The starting design is a nanobody that sits across the strands and neighbouring loops of translation initiation factor IF-1 from Actinomycetota. All structures are computer models, and every effect on binding is predicted from them rather than measured. Residues are numbered sequentially along each chain, not by an antibody scheme.

Target: MSEKEQKIEVDGEVVESYKSGMYRIVLDNGHEALGYTAGKMRRYRIKILIGDRIKLELSPYDLTRGRIVYRYRESDGNVAQPPV

Starting nanobody: QVQLVESGGALVQPGGSLRLSCAASGFILRKGVTRWYRQAPGKEREWVAGMFSRSGATSYEDSVKGRFTISRDDARNTVYLQMNSLKPEDTAVYYCNVVSRDDYWGQGTQVTVSS

Predicted structure:
């Protein structure tokens, strides 16, 4: 069975934080997903709090899981730039 | 205790408009993600619209974009769904939902679009 290599980015809001370092996220498309921080988010020690608006990169293998790649600030409105 | 009470459901003709309300007590709506769902008889409950807590950003299911508008009145702790250009396929029970640490649901309000 071949693996899909497409990445899907979707915005959402963090509604719960788990001890495992995972987050429950309600997505703009009405679904929910689990998110985790990695890469630049971890390197820059960006904290994710309940109520934060984030961008999630969904796994093409499992669309219920993804990597949090950006945390929006309130001043950004609905549009934000990824952290560098 | 958290309570969500929907109202505004009615029988309307195709092309008509309705505004649904969801009044909350025991929870401040701005602190959670507020959503509208609907369920037609014999069908799965489907997401319709959502409003996020901090940004106030809104999102819509494709079939209702441009026709439905979600809004929130923080002073009244109430979320609304303005439904315009109603179609028979919009007939359903509409549910208010709030997601924070826990999920909360209202009892639903019936919308019927029929000539």
């Amino acid at each position: 069975m071949s693996e899909k290599e497409q990445k899907i980015e979707v915005d959402g809001e963090v509604v719960e934080s788990y001890k495992s370092g995972m987050y429950r996220i309600v997505l703009d498309n009405g679904h929910e997903a689990l998110g985790y921080t990695a890469g630049k988010m971890r390197r820059y020690r960006i904290k994710i709090l309940i109520g934060d608006r984030i961008k999630l990169e969904l796994s093409p293998y499992d669309l219920t899981r993804g990597r949090i790649v950006y945390r929006y600030r309130e001043s950004d409105g609905n549009v934000a730039q990824p952290p560098v | 205790q958290v309570q969500l009470v929907e109202s505004g459901g009615a029988l309307v003709q195709p092309g008509g408009s309705l505004r649904l309300s969801c009044a909350a007590s025991g929870f401040i709506l701005r602190k959670g993600v507020t959503r509208w769902y609907r369920q037609a008889p014999g069908k799965e409950r489907e997401w319709v619209a959502g409003m996020f807590s901090r940004s106030g950003a809104t999102s819509y299911e494709d079939s209702v974009k441009g026709r439905f508008t979600i809004s929130r009145d923080d002073a009244r702790n109430t979320v609304y769904l303005q439904m315009n250009s109603l179609k028979p396929e919009d007939t359903a029970v509409y549910y208010c939902n709030v997601v924070s640490r826990d999920d909360y649901w209202g009892q639903g309000t019936q919308v019927t679009v029929s000539s």

In CDR1, Val33 rests on target Glu13 and Val26, while Arg35 touches target Val26, forms a salt bridge with Glu32 and hydrogen-bonds to the Gly30 backbone. Framework Trp47 covers target Asp28 to Gly30. In CDR2, Phe52 lies over target Gly12, Glu13, Val26, Asp28 and Arg53, Ser53 hydrogen-bonds to target Glu13, and Ser59 to the target's Asp28 backbone. In CDR3, Val99 meets target Val15 and Val26, and Asp103 pairs with target Arg24, close to the like-charged Glu32. Each mutant is compared with its parent, the best design so far.

What does p.Ser53Ala/p.Ser59Thr do in CDR2?

Result: The mutant ranks lower, and its placement is uncertain. Alanine lacks the hydroxyl that binder Ser53 offers target Glu13, and threonine adds a methyl group beside target Asp28. Either could be responsible.

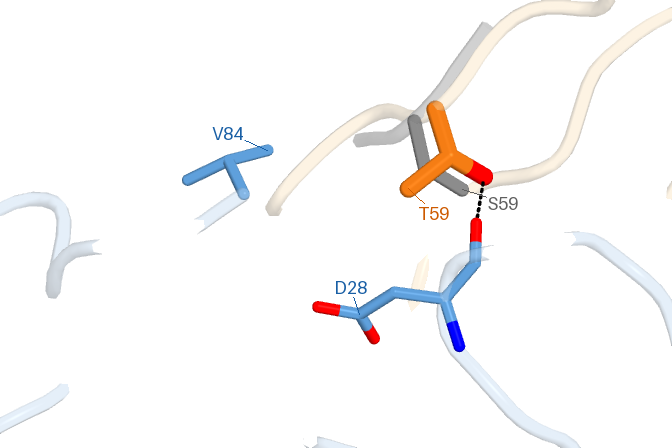
Position 59 (p.Ser59Thr) with target Asp28 and Val84, showing the old side chain in gray, the new in orange and target residues in blue. These views use one predicted model apiece and draw its polar contacts as dashes; a bond that most other predictions lack is treated as absent in the text.

How does p.Ser100Tyr in CDR3 fare?

Result: Computed binding goes up sharply, and this becomes the parent. Serine only grazes target Val15 and Arg24, whereas the tyrosine ring lies against Ile50. Binder Arg101 also gains contact with target Ile50 and a backbone-to-backbone hydrogen bond with Val15. Covering a hydrophobic side chain probably settles the loop, outweighing the costs: binder Arg35 loses its bond to target Gly30 and nears the like-charged Arg24, and binder Val99 leaves target Val26.

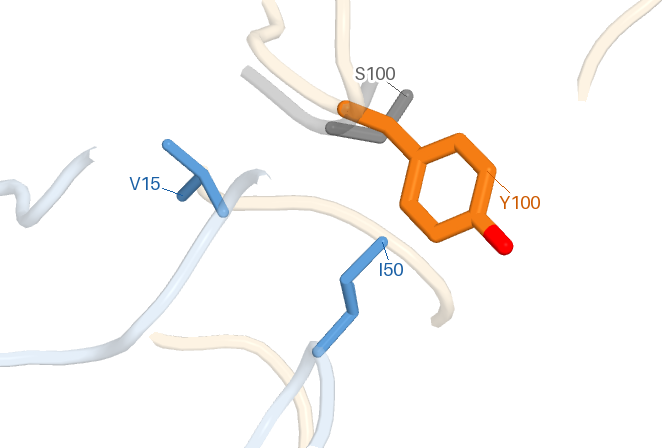
p.Ser100Tyr with target Val15 and Ile50.

What follows from p.Asp102Gln, which removes a CDR3 charge?

Result: It is predicted to be tolerated, with no clear gain, so the parent stays. Aspartate merely brushes target Arg24, and glutamine finds no lasting partner. Binder Arg101 loses its packing and salt bridge with target Glu16 and its backbone bond to Arg24, apparently at little cost.

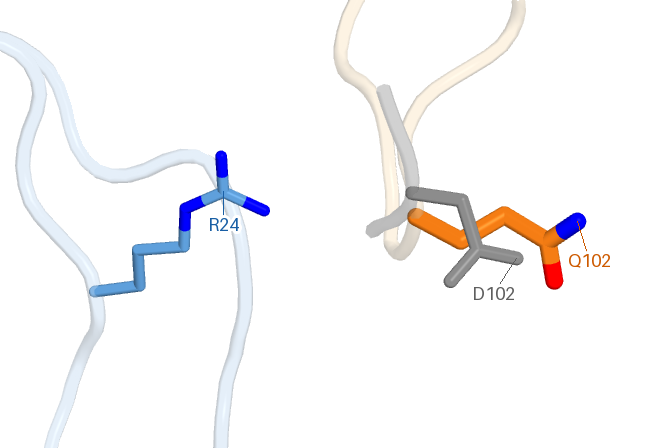
p.Asp102Gln with target Arg24.

What is the effect of p.Phe52Leu/p.Ser55Thr/p.Arg101Lys across CDR2 and CDR3?

Result: The modelled interface deteriorates badly. Leu52 keeps target Glu13 but gives up Val26 and Asp28, while position 55 remains peripheral. Lys101 retains target Val15 and Ile50 but, despite its positive charge, loses Glu16 and Arg24. Similar chemistry does not preserve these contacts, though the blame cannot be apportioned.

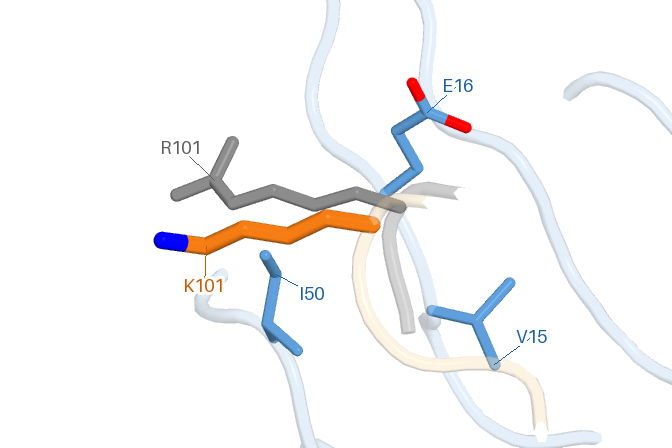
p.Arg101Lys with target Val15, Glu16 and Ile50.

How does CDR3 respond to p.Val99Tyr?

Result: The mutant ranks far lower and has no dependable binding position. The parent's valine sits against target Val15, so a large aromatic ring probably overfills a spot suited to a compact hydrophobic group.

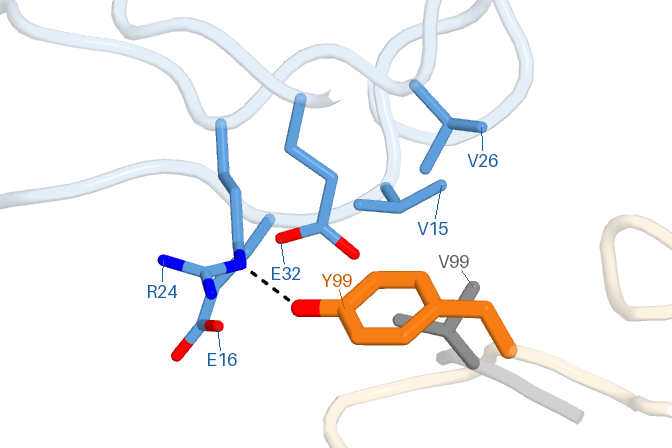
p.Val99Tyr with target Val15, Glu16, Arg24, Val26 and Glu32.

What happens with p.Ser53His in CDR2?

Result: Computed binding goes down. Serine bonds to target Glu13 through both backbone and side chain, whereas histidine holds no contact. Binder Val33 also comes away from target Glu13 and Val15, and binder Arg101 stops packing against target Glu16. This single substitution suggests that the site needs small size as well as polarity.

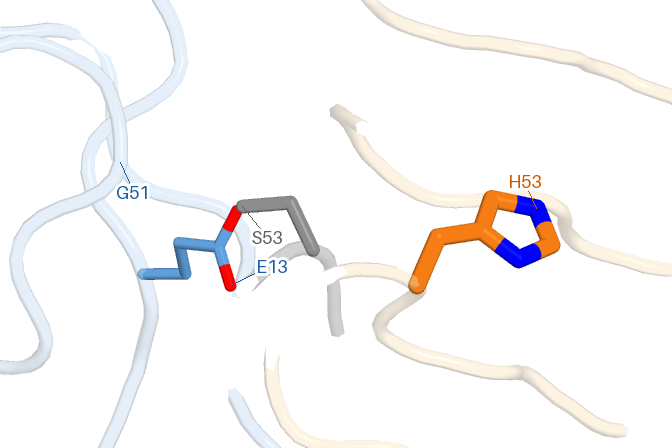
p.Ser53His with target Glu13 and Gly51.

How does p.Lys31Leu/p.Ala57Leu/p.Tyr100Ser, spanning all three CDRs, compare?

Result: It is predicted to be severely damaging. Position 31 stays clear of the target, and Leu57 only skims target Arg53 and Ala80. Ser100 gives up target Ile50, and binder Arg101 loses target Glu16 and Arg24. The reversion is the likeliest cause, since tyrosine alone brings a large predicted gain.

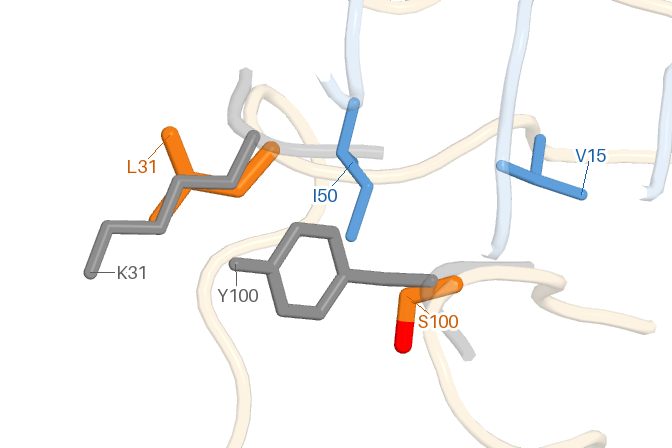
p.Tyr100Ser and p.Lys31Leu with target Val15 and Ile50.

What does p.Phe52Ala/p.Ala57His do in CDR2?

Result: The modelled interface improves, and both substitutions are carried forward. Position 52 loses its packing against target Glu13, Val26 and Asp28, and binder Val33 leaves target Val26. However, His57 lies against target Arg53, where alanine had no stable contact. Removing one ring may make room for the other, but neither change is tested alone.

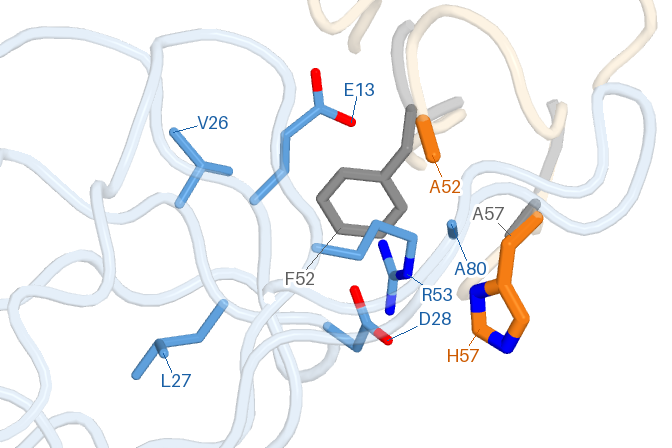
p.Phe52Ala and p.Ala57His with target Glu13, Val26, Leu27, Asp28, Arg53 and Ala80.

What comes of p.Ser59Asp/p.Arg101Asp in CDR2 and CDR3?

Result: Computed binding drops steeply, and no reliable arrangement emerges. In the parent, binder Ser59 contacts target Asp28 and binder Arg101 pairs with target Glu16. Each new aspartate would therefore face another acid, making repulsion plausible.

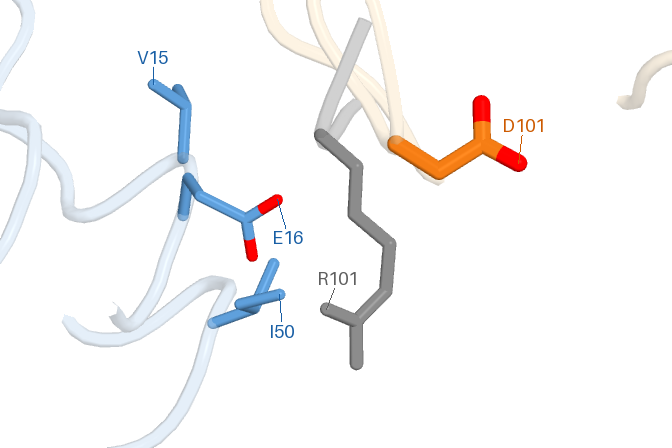
p.Arg101Asp, overlaid on the parent's pose, with target Val15, Glu16 and Ile50.

How does p.Ser59Arg/p.Val99Met fare in the same two loops?

Result: This mutant ranks much lower, without a trustworthy placement. Arginine could complement target Asp28 in charge, but it is far longer than the serine bonded to that backbone. Methionine likewise outgrows the valine beside target Val15, so crowding at either site is possible.

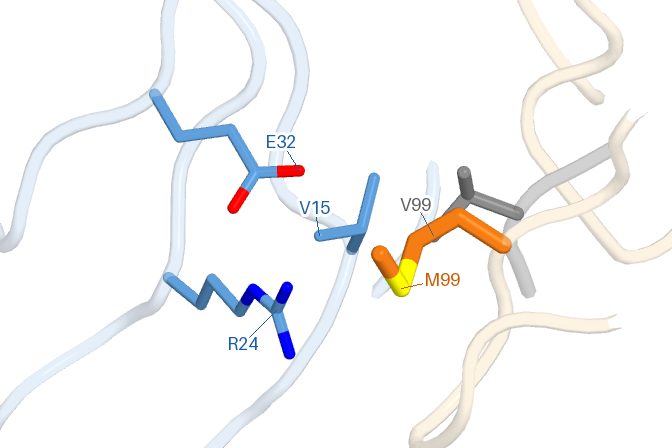
p.Val99Met with target Val15, Arg24 and Glu32.

What does p.Val99Leu/p.Arg101Tyr do to CDR3?

Result: The prediction is heavily damaging, and the binding position is unresolved. Leucine adds bulk beside target Val15, and tyrosine cannot replace arginine's salt bridge with target Glu16. Their separate effects are unknown.

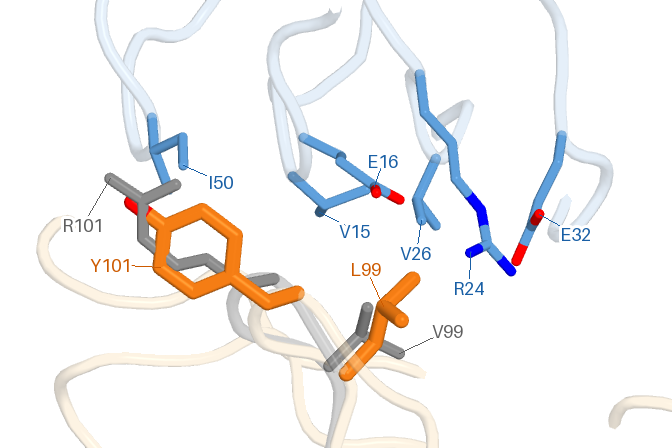
p.Arg101Tyr and p.Val99Leu with target Val15, Glu16, Arg24, Val26, Glu32 and Ile50.

What is the outcome of p.Ser53Ala/p.Arg54Thr/p.Arg101Glu in CDR2 and CDR3?

Result: The modelled interface deteriorates greatly, leaving no convincing fit. Binder Arg54 has no stable contact in this parent. The likelier problems are losing the hydroxyl directed at target Glu13 and placing a negative charge opposite target Glu16.

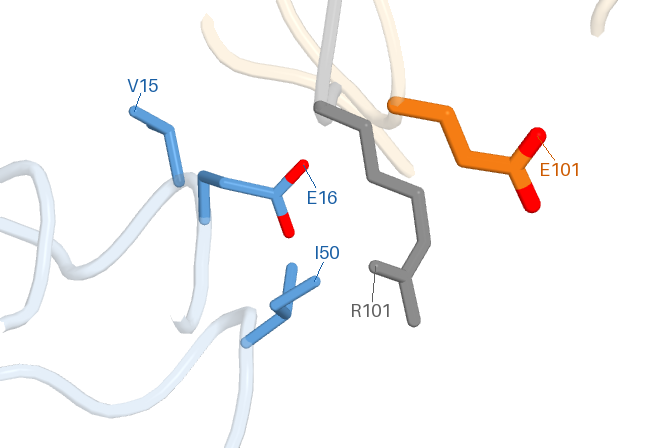
p.Arg101Glu, superimposed on the parent's pose, with target Val15, Glu16 and Ile50.

How does p.Arg35Tyr/p.Ala52Ile/p.Ser53Thr in CDR1 and CDR2 compare?

Result: It ranks far below the parent and cannot be placed with confidence. Tyr35 would relieve the like-charge approach to target Arg24 but forfeit the Glu32 salt bridge. Ile52 and Thr53 add branched bulk near target Glu13, which may not fit even though threonine keeps a hydroxyl.

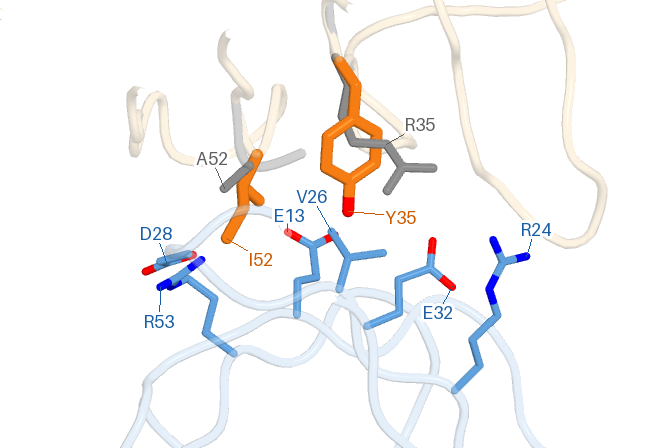
p.Arg35Tyr and p.Ala52Ile, laid over the parent's pose, with target Glu13, Arg24, Val26, Asp28, Glu32 and Arg53.

What does p.Thr34Ser/p.Gly56Arg/p.Asp102Gln do, with one substitution in each CDR?

Result: It is predicted to be advantageous and becomes the parent. Positions 34 and 56 hold no target contact before or after, and Gln102 only brushes target Arg24, so their own contacts do not explain the gain. The effect may be indirect: binder Arg54 now touches target Gly51 and forms a salt bridge with Glu74, and binder His57 hydrogen-bonds to target Asp28.

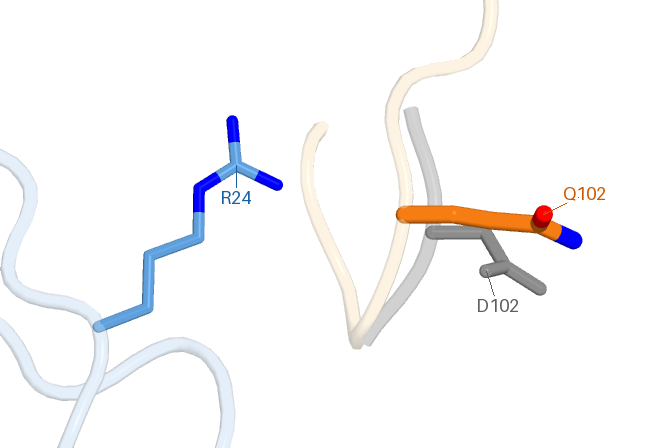
p.Asp102Gln with target Arg24.

What follows from p.Arg54Ala/p.Val99Phe/p.Asp103Gln in CDR2 and CDR3?

Result: Computed binding falls a long way, and the pose is uncertain. Ala54 and Gln103 cannot keep the salt bridges to target Glu74 and Arg24, respectively, while Phe99 puts a ring beside target Val15. Any of these could contribute.

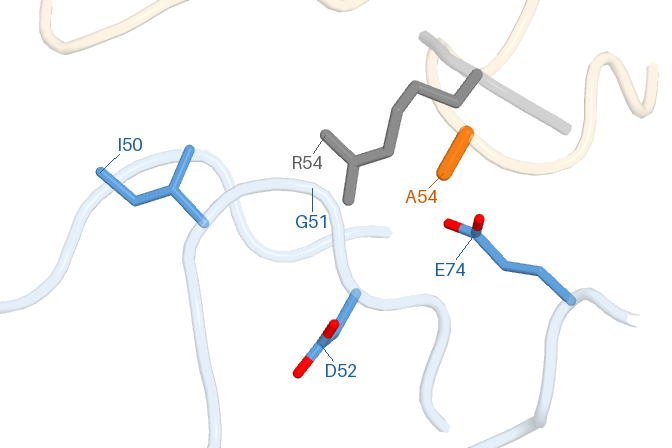
p.Arg54Ala, overlaid on the parent's pose, with target Ile50, Gly51, Asp52 and Glu74.

How does p.Ile28Asp/p.Leu29Val fare in CDR1?

Result: The ranking is essentially unchanged, and the parent is kept. Neither position engages the target before or after, which probably explains why even a new charge is tolerated.

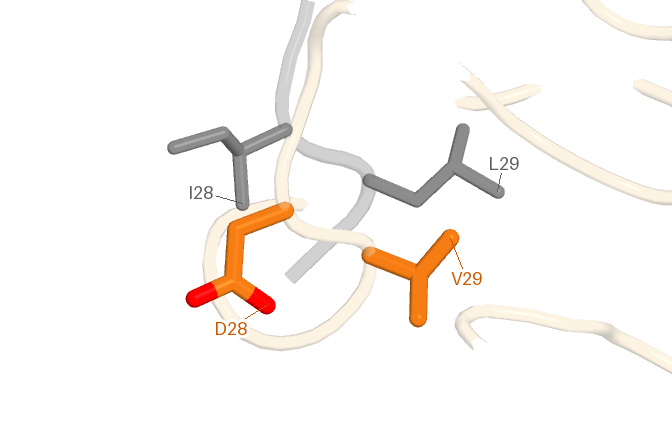
p.Ile28Asp and p.Leu29Val, with no target residue near enough to draw.

What is the effect of p.Ser53Glu/p.His57Arg/p.Arg101Gly in CDR2 and CDR3?

Result: This combination is predicted to be very damaging, with no reliable pose. Glu53 would face target Glu13, and Arg57 would face target Arg53, both potentially repulsive pairings. Gly101 has no side chain to offer target Glu16 or Ile50.

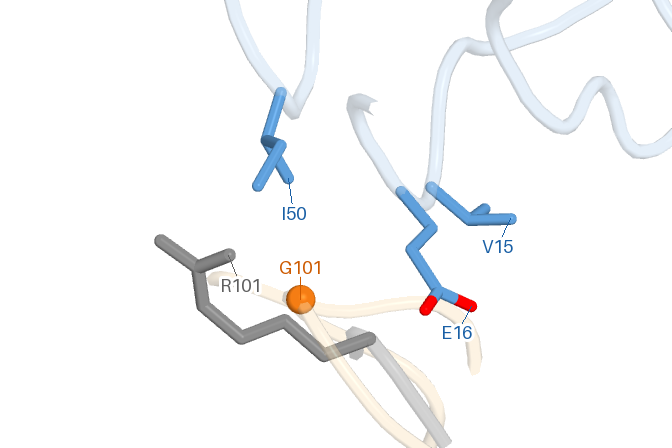
p.Arg101Gly with target Val15, Glu16 and Ile50.

What does p.Ser53Val/p.Val99Leu/p.Arg101Pro do in those loops?

Result: The mutant ranks far lower, and its placement is doubtful. Val53 has no hydroxyl for target Glu13, and Leu99 may crowd target Val15. Pro101 lacks both the charge for target Glu16 and a backbone NH, which could compromise pairing with the Val15 strand.

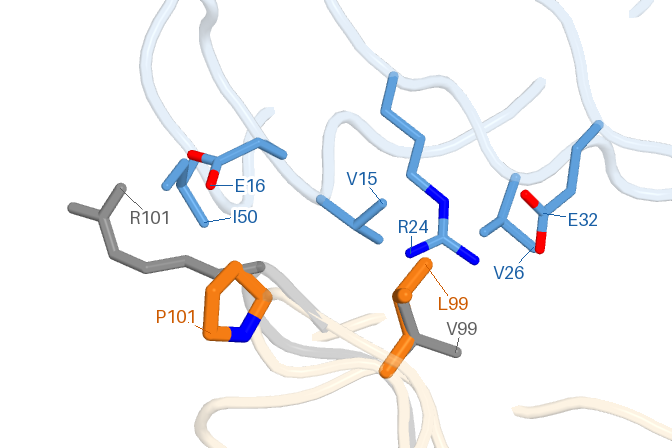
p.Arg101Pro and p.Val99Leu, superimposed on the parent's pose, with target Val15, Glu16, Arg24, Val26, Glu32 and Ile50.

The best design overall is p.Thr34Ser/p.Phe52Ala/p.Gly56Arg/p.Ala57His/p.Ser100Tyr/p.Asp102Gln. It ranks far above the start and has a confidently predicted interface.

Final nanobody: QVQLVESGGALVQPGGSLRLSCAASGFILRKGVSRWYRQAPGKEREWVAGMASRSRHTSYEDSVKGRFTISRDDARNTVYLQMNSLKPEDTAVYYCNVVYRQDYWGQGTQVTVSS

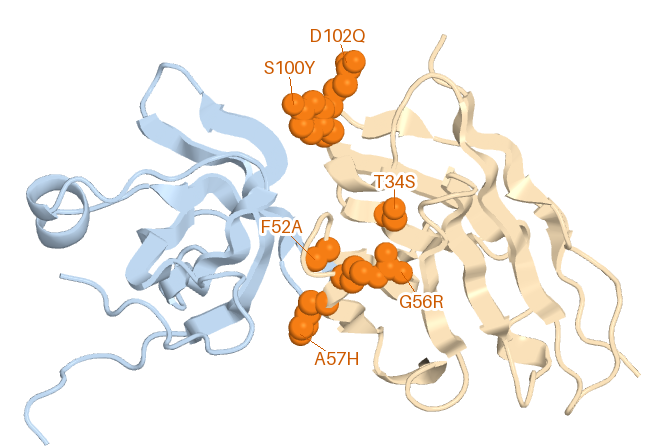
The final complex, with the target pale blue, the binder pale orange and side chains that differ from the start as orange spheres.

Against this target, the predictions favor an aromatic residue at binder position 100 to cover target Ile50, compact Val99 against target Val15, and small, hydroxyl-bearing Ser53 at target Glu13. They also favor keeping Arg101, which reaches target Val15, Glu16, Arg24 and Ile50, although it is only ever replaced alongside other residues.

Around this core, the favored design pairs binder Arg35, Arg54 and Asp103 with target Glu32, Glu74 and Arg24, respectively. Binder Val33 rests on target Glu13 and Val15, and binder Trp47 and Ser59 cover the target's Asp28 to Gly30 stretch. Binder His57, together with a small residue at 52, suits target Asp28 and Arg53. The predictions argue against extra bulk at binder positions 53 and 99 and, more tentatively, against changing Ser59 or placing acids opposite target Glu13, Glu16 and Asp28.